Mutating a nanobody against a Helicobacter short-chain dehydrogenase/reductase

The target was a Helicobacter short-chain dehydrogenase/reductase, possibly one domain of it: MANSGVKMGGDSISVAITGASSGIGRALALEFAKNHKSITLHIAGRNEARLQESKEQILLCNPTAKVLLQCFDVSSEKAVKQWCENIFQSRVDIVIMNAGVAMGEEQSAAKHSEICKINALGVAFGSFYALESMSRQEVISGKRGQIVFISSIAALLALPNAPSYSASKIFVKTLGESLSVGQSEVCVTTICPGFIRTPLTQFIHPLVPQMSVESAVRKMYKVIIKGRRYYAFPWWLAFGARFYNILPFWFKRAFVRMFHTMGSL

The starting nanobody was: QVQLQESGGGLVQAGGSLRLSCAASGSLSDFIIMGWYRQAPGKEREFVAAISSSGRTNYADSVKGRFTISRDNAKNTVYLQMNSLKPEDTAVYYCAVQPRSRDEGLYWGQGTQVTVSS

Predicted complex (target, then binder):
Amino acid sequence: MANSGVKMGGDSISVAITGASSGIGRALALEFAKNHKSITLHIAGRNEARLQESKEQILLCNPTAKVLLQCFDVSSEKAVKQWCENIFQSRVDIVIMNAGVAMGEEQSAAKHSEICKINALGVAFGSFYALESMSRQEVISGKRGQIVFISSIAALLALPNAPSYSASKIFVKTLGESLSVGQSEVCVTTICPGFIRTPLTQFIHPLVPQMSVESAVRKMYKVIIKGRRYYAFPWWLAFGARFYNILPFWFKRAFVRMFHTMGSL
Amino acid sequence: QVQLQESGGGLVQAGGSLRLSCAASGSLSDFIIMGWYRQAPGKEREFVAAISSSGRTNYADSVKGRFTISRDNAKNTVYLQMNSLKPEDTAVYYCAVQPRSRDEGLYWGQGTQVTVSS
């Protein structure tokens, strides 16, 4: 029996994060490392050099952290299955499905396919294999584990310049909410952040408000540790998106056309 | 495999300075992180300072502005310059490194005693 020194919200914790080579994933790994003296971090991404950079930064802020990395593409179900089998040889308290790509300026069919494979299918593969492994973990503090889905406010909006991205994020949101309703011993958390200033969002019009990575990650960390089932932020953007969605299609189309002349999303 | 030899400890009056050295048996380029920890009698070992392979540094809040970590790759040595020492800094100071080739575990030195008298 694995003797885990990791406890939920306690002295030790084990956390796995996909998409941890840069951006929100790296920042979230750092936030966990700053808040937990004894921590195991399983970080995953496609770029080994950038994962090594993440490991270095984690160890700099927490030299006692155990940082394990694995380089693979989440669009490969086989690779995701193998990753889950590897990391769950010991207890993993939290698995964060964060890997994703944005549309950017390219509008090719190949780019749309990549977004669907990574943002939707990669998350599905990871969540189901992680859930399967967590079902065999001991209950500690009422939980066998926690799965966290990183969706987006884009799940609530039909973005005209990023249809596959919006579709993939509603897929993730719906998957997380459905699993949450059906689970009693595995906590399922779905987070829908607003626009966050990252290299992936550099193309967004300057008038669209964006949150710093640091601020967003601090909010996400608190939500995850509290085990909340759903959180969308900022509240005013989440409210506005919900109101927008009850409007008739002709109004939404008119609004999009007006917004397009002022910039692109 | 990795051998670490600390030196430079001793007795010093409050407000004084010491420089600790940690000589490594191999190249410093083989380590992803190098650092200093300390352990006072009856207390747990605590982080003091670290320097990464890229040269980034981090310090415990209790020593920020007073301690400086550095390295000399030519001499395979990591230094801890300790200024404005306080009696609370009295402890055994340990050098620790993590090799790039291993995913877990710190290698530790034997420690050197630092005593700050009031």

The site ran from a target helix carrying K55, E56, L59 and L60, through a loop at P63, into a strand with K66 and L68. The nanobody's CDR1 and CDR2 met the helix, its framework met P63, and its CDR3 reached the strand.

Every structure and binding effect here was computed, not measured. Numbering is sequential along each chain, not an antibody scheme. Mutations were all in the nanobody, and each variant was compared with the parent sequence, the best design up to that point.

1. We begin with I32D and Q98L. In CDR1, I32 had packed against target K55, E56 and L59, while Q98 in CDR3 grazed K55, L59 and P63. Predicted affinity fell sharply, and no reliable pose emerged. An aspartate beside the acidic E56 may have been repelled, though either mutation could have been responsible.

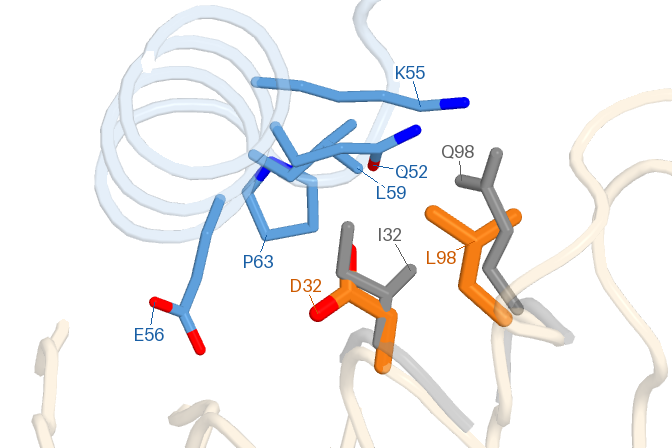
I32D and Q98L laid onto the earlier pose near target K55, E56, L59 and P63, with old side chains gray, new ones orange and target residues blue. Dashes in these pictures mark polar contacts in a single prediction; a bond that most other predictions lack is treated as absent in the text.

2. S52G removed a CDR2 side chain that had hydrogen-bonded to target E56 and rested against E56 and L60. Predicted affinity rose, and this became the parent sequence. Glycine only brushed those residues, so contacts did not explain the gain; perhaps the extra room or flexibility let the loop settle.

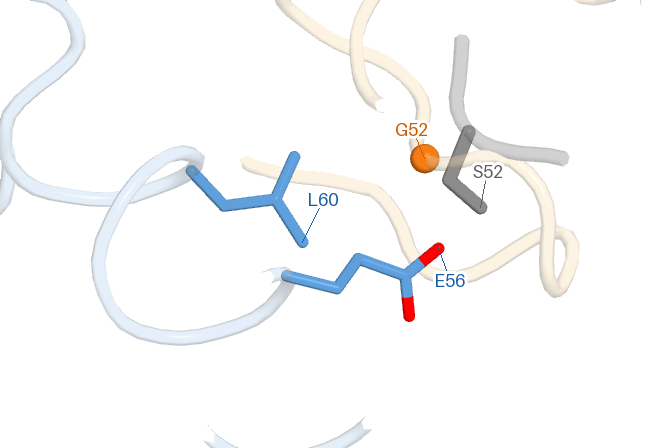
S52G beside target E56 and L60.

3. Next came S54R in CDR2, with N58S. S54 had held target E56 through both backbone and side chain, and N58 had lain against L60 and bonded to its backbone. There was a steep fall in predicted affinity, with no dependable pose. Arginine was probably too long to replace serine's bond, and serine too short to replace asparagine's.

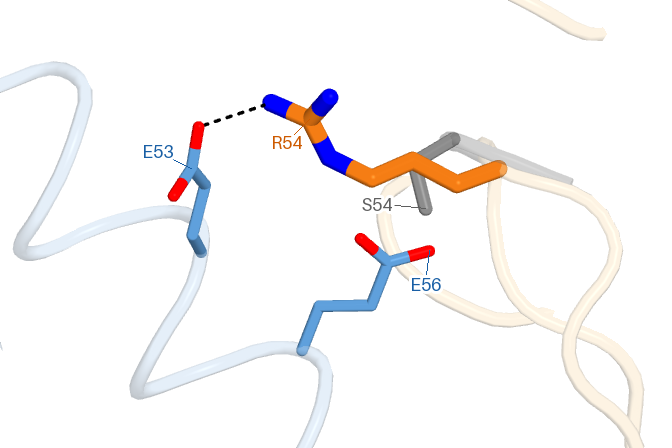
S54R near target E53 and E56.

4. I32P was paired with R56L. I32 had contacted target K55 and E56, while the nanobody's R56, in CDR2, formed a salt bridge with target E56 and leaned on L60. Predicted affinity dropped far below the parent's, and the placement became uncertain. Proline may have distorted CDR1, but its effect could not be separated from the leucine's.

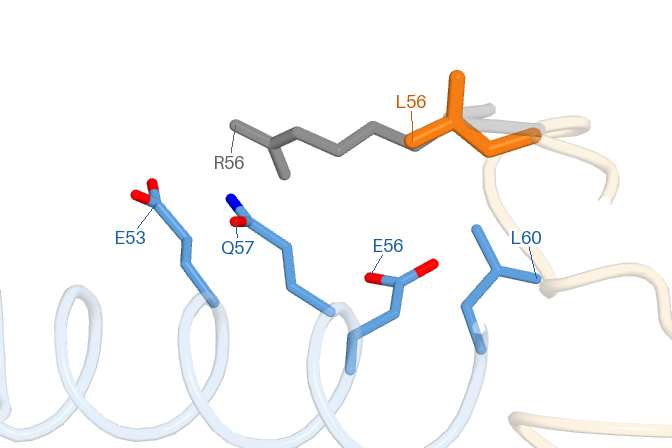
R56L among target E53, E56, Q57 and L60.

5. G52F was tried with R56L. G52 had just skimmed target E56 and L60, both also contacted by nanobody R56. The pair lowered predicted affinity greatly and yielded no convincing complex. A phenyl ring may have crowded a spot where glycine had outdone serine, although R56L could have contributed.

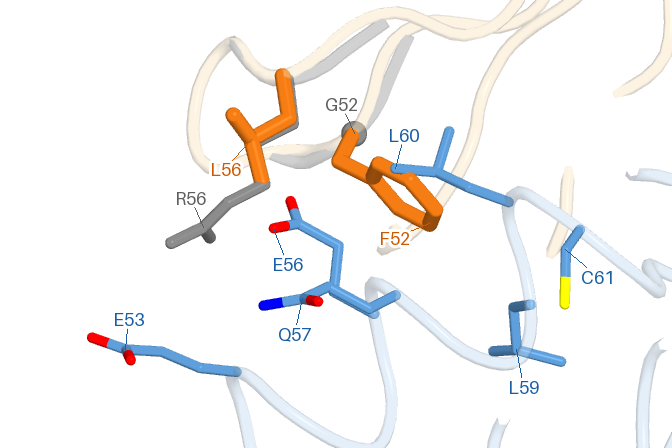
G52F and R56L laid onto the earlier pose, near target E56, Q57, L59 and L60.

6. I32S and L106F changed the isoleucine against target K55 and E56 and a CDR3 leucine that grazed P63. Predicted affinity fell a long way, leaving no trustworthy pose. Serine offered little surface to pack against the helix, a plausible cause, though the bulkier phenylalanine was not tested alone.

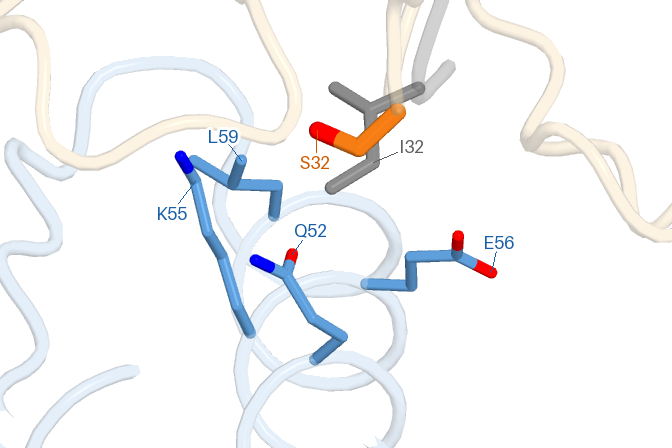
I32S facing target Q52, K55, E56 and L59.

7. N58P replaced the asparagine that touched target L60 and bonded to its backbone. This single mutation sent predicted affinity far down, and the nanobody could not be placed with confidence. Proline cannot donate a hydrogen bond and restricts the backbone, so both the contact and the local fold may have suffered.

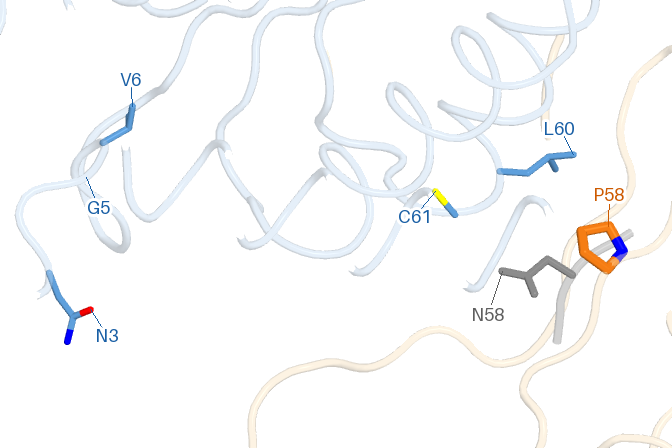
N58P near target L60 and C61.

8. S53R and Q98R introduced two arginines. In CDR2, S53 had bonded to target E56 through backbone and side chain, whereas Q98 had scarcely reached L59. Predicted affinity went up, and both were carried forward. R53 kept the backbone bond, while R98 packed on L59 and bonded to the backbone of P63 and A65. Nanobody I33 also gained contact with P63, although D103 lost a salt bridge to K55. Arginine's reach to the target loop likely helped, but neither mutation was isolated.

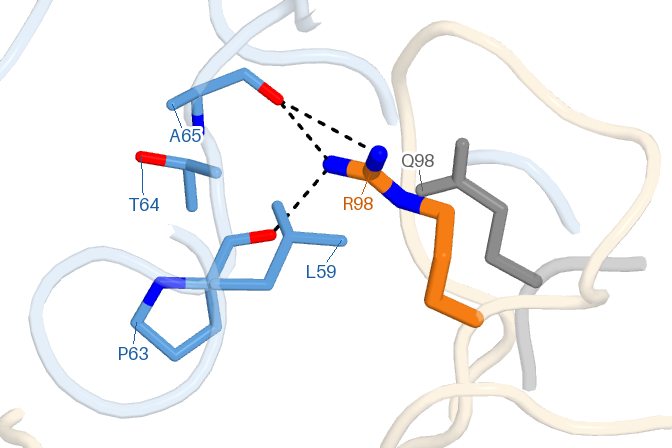
Q98R beside target L59, P63, T64 and A65.

9. R56G was combined with D103P. Nanobody R56 had paired with target E56 and touched Q57 and L60; D103, in CDR3, had packed on L68 and shared a backbone bond with V67. A large fall in predicted affinity followed. G56 hardly touched L60, while P103 kept the strand contacts and added K66. Elsewhere, Y37 lost target P63, R102 its bond to K55, and E104 its salt bridge to K66. Proline may therefore have disturbed its CDR3 neighbours.

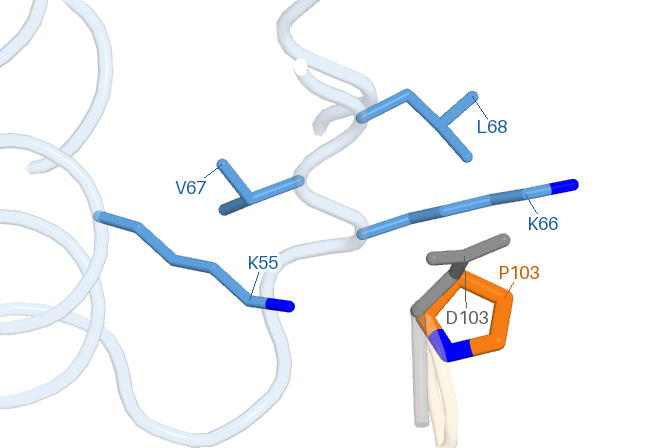
D103P near target K55, K66, V67 and L68.

10. I32L and N58D were both chemically modest. I32 had packed against target K55, E56 and L59, and N58 had bonded to the L60 backbone. Predicted affinity declined steeply. L32 missed L59, D58 touched L60 without bonding, and nanobody R102 lost its bond to K55. Aspartate cannot donate to a backbone carbonyl, which probably mattered, as may leucine's different branching.

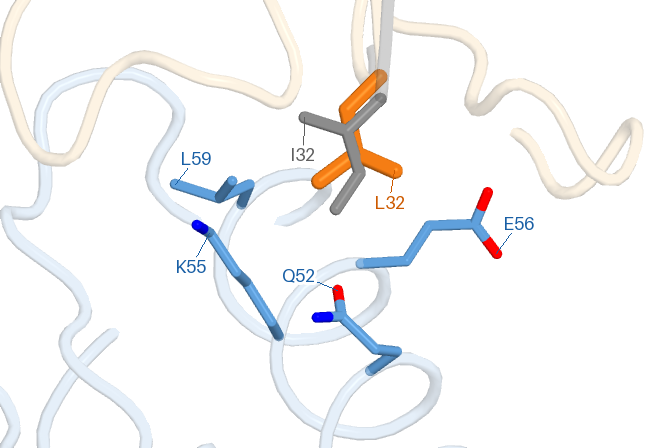
I32L against target Q52, K55, E56 and L59.

11. S101D added a negative charge at a CDR3 position with no steady target contact. Predicted affinity held level, and the parent sequence stayed. The aspartate found no lasting partner either, presumably because it faced solvent in this pose.

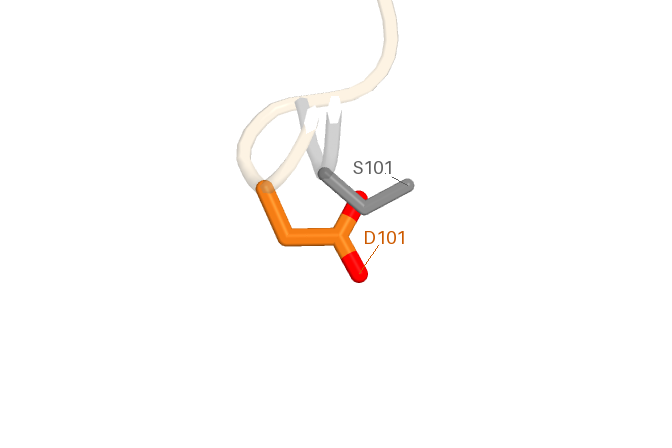
S101D, with no target residue close enough to draw.

12. R100Q and Y107S both lay in CDR3, where R100 had brushed target K55 and Y107 had no regular partner. The variant left predicted affinity about the same and was not kept. Q100 grazed Q52 and K55, and S107 made no steady contact. Nanobody F47 lost P63, and R102 and D103 lost bonds to K55 and V67, suggesting that these contacts were not essential.

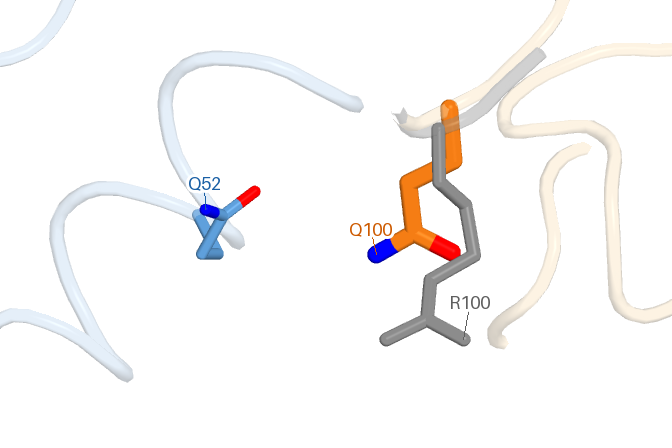
R100Q near target Q52.

13. R100K kept the positive charge at that glancing contact with target K55. Predicted affinity was essentially unchanged, so arginine remained. K100 bonded to K55 through its backbone, an interaction that any gain from the new side chain did not evidently reinforce.

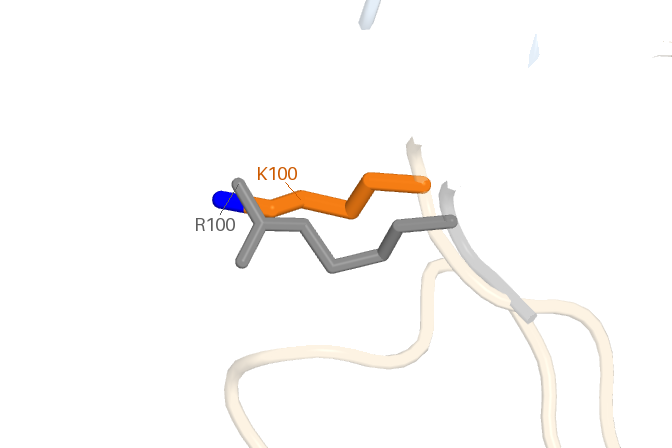
R100K, with no target residue near enough to show.

14. R56G returned, with L106I. Nanobody R56 had contacted target E56, Q57 and L60, and L106 had packed on P63. Predicted affinity rose, giving a new parent sequence. G56 only skimmed L60, I106 had no steady contact, and the pose shifted. Nanobody R100 now packed on Q52, and the S101 backbone bonded to Q52 and K55, while I32 lost L59, and I33 and Y37 lost their packing on P63. The two mutations may have freed CDR3 to engage the helix. The R56 salt bridge was evidently dispensable, which pointed toward D103P as the trouble in variant 9.

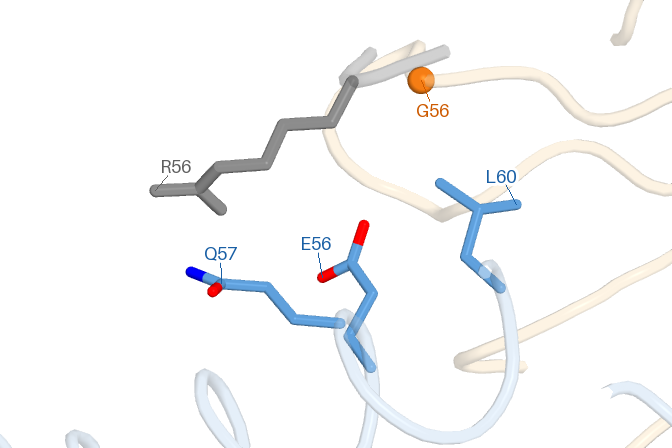
R56G beside target E56, Q57 and L60.

15. I32S was then paired with S54N. I32 had rested on target Q52, K55 and E56, and S54 had made two bonds to E56. Predicted affinity plunged, and no credible pose was found. Lost packing or an amide too large for serine's place could each have accounted for it.

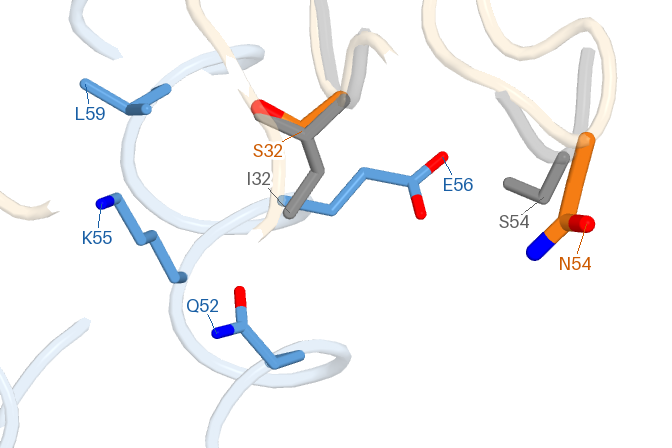
I32S and S54N laid onto the earlier pose, near target Q52, K55, E56 and L59.

16. I33Y changed the CDR1 residue packed against target L59 and L60. With this one mutation, predicted affinity fell heavily and the pose became unreliable. Tyrosine was probably too large and polar for the space against two leucines.

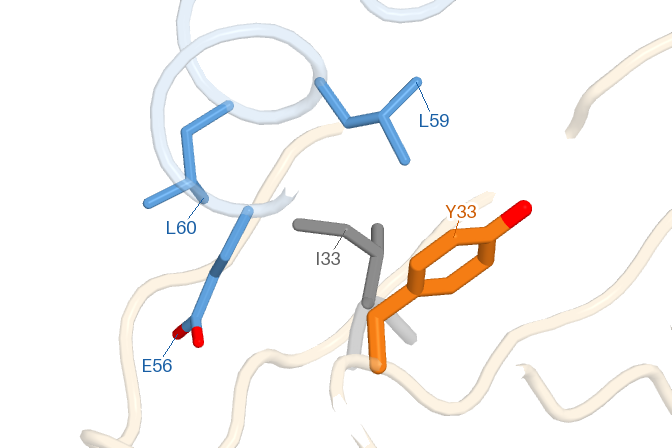
I33Y near target E56, L59 and L60.

17. N58R was combined with S101P. N58 had bonded to the target's L60 backbone, and the S101 backbone to Q52 and K55. Predicted affinity ended up much lower. R58 kept the L60 bond and added C61, and I32 regained L59, but P101 made no steady contact. Nanobody F47 lost P63, and R102 lost its salt bridge to E48 and backbone bond to L69. Proline, lacking a backbone NH, may have dislodged CDR3, though arginine could have shared the blame.

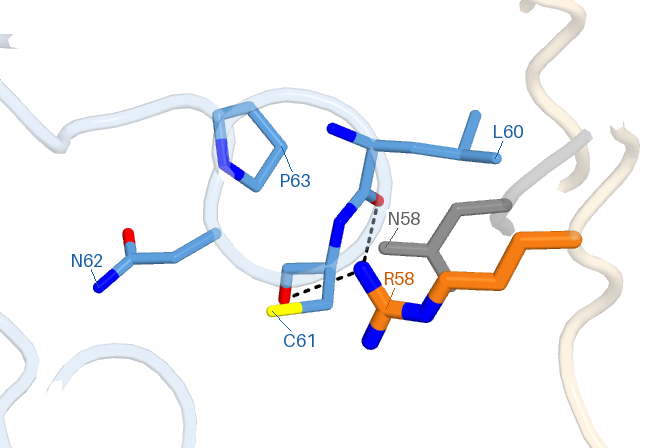
N58R near target L60, C61, N62 and P63.

The best design was variant 14, carrying S52G, S53R, R56G, Q98R and L106I, with a confidently modelled interface and predicted affinity far above the start: QVQLQESGGGLVQAGGSLRLSCAASGSLSDFIIMGWYRQAPGKEREFVAAIGRSGGTNYADSVKGRFTISRDNAKNTVYLQMNSLKPEDTAVYYCAVRPRSRDEGIYWGQGTQVTVSS

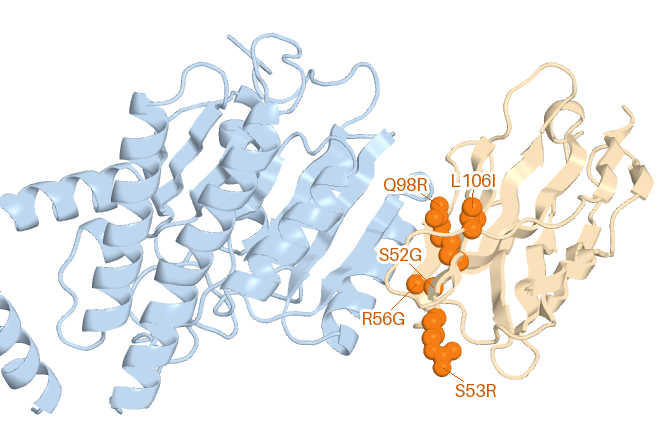
The final complex, with the target pale blue, the nanobody pale orange and side chains that differ from the start as orange spheres.

So what did this target want? The predictions favored compact, branched hydrophobic side chains against its helix: nanobody I32 on Q52, K55 and E56, and I33 on L59 and L60. They favored serine at 54 and the backbone at 53 for holding target E56, with small residues nearby at 52 and 56. Asparagine at 58 and arginine at 98 supplied hydrogen bonds to the target backbone at L60 and P63, with framework Y37 and F47 also meeting P63. CDR3 gripped Q52 and K55 largely through its backbone, while R102 reached E48 and L69, and E104 lay on K66 and L68.

The predictions argued against tyrosine at 33 and proline at 58. Less certainly, because those mutations came in pairs, they disfavored replacing I32 or S54, adding bulk at 52, and placing proline at 32, 101 or 103.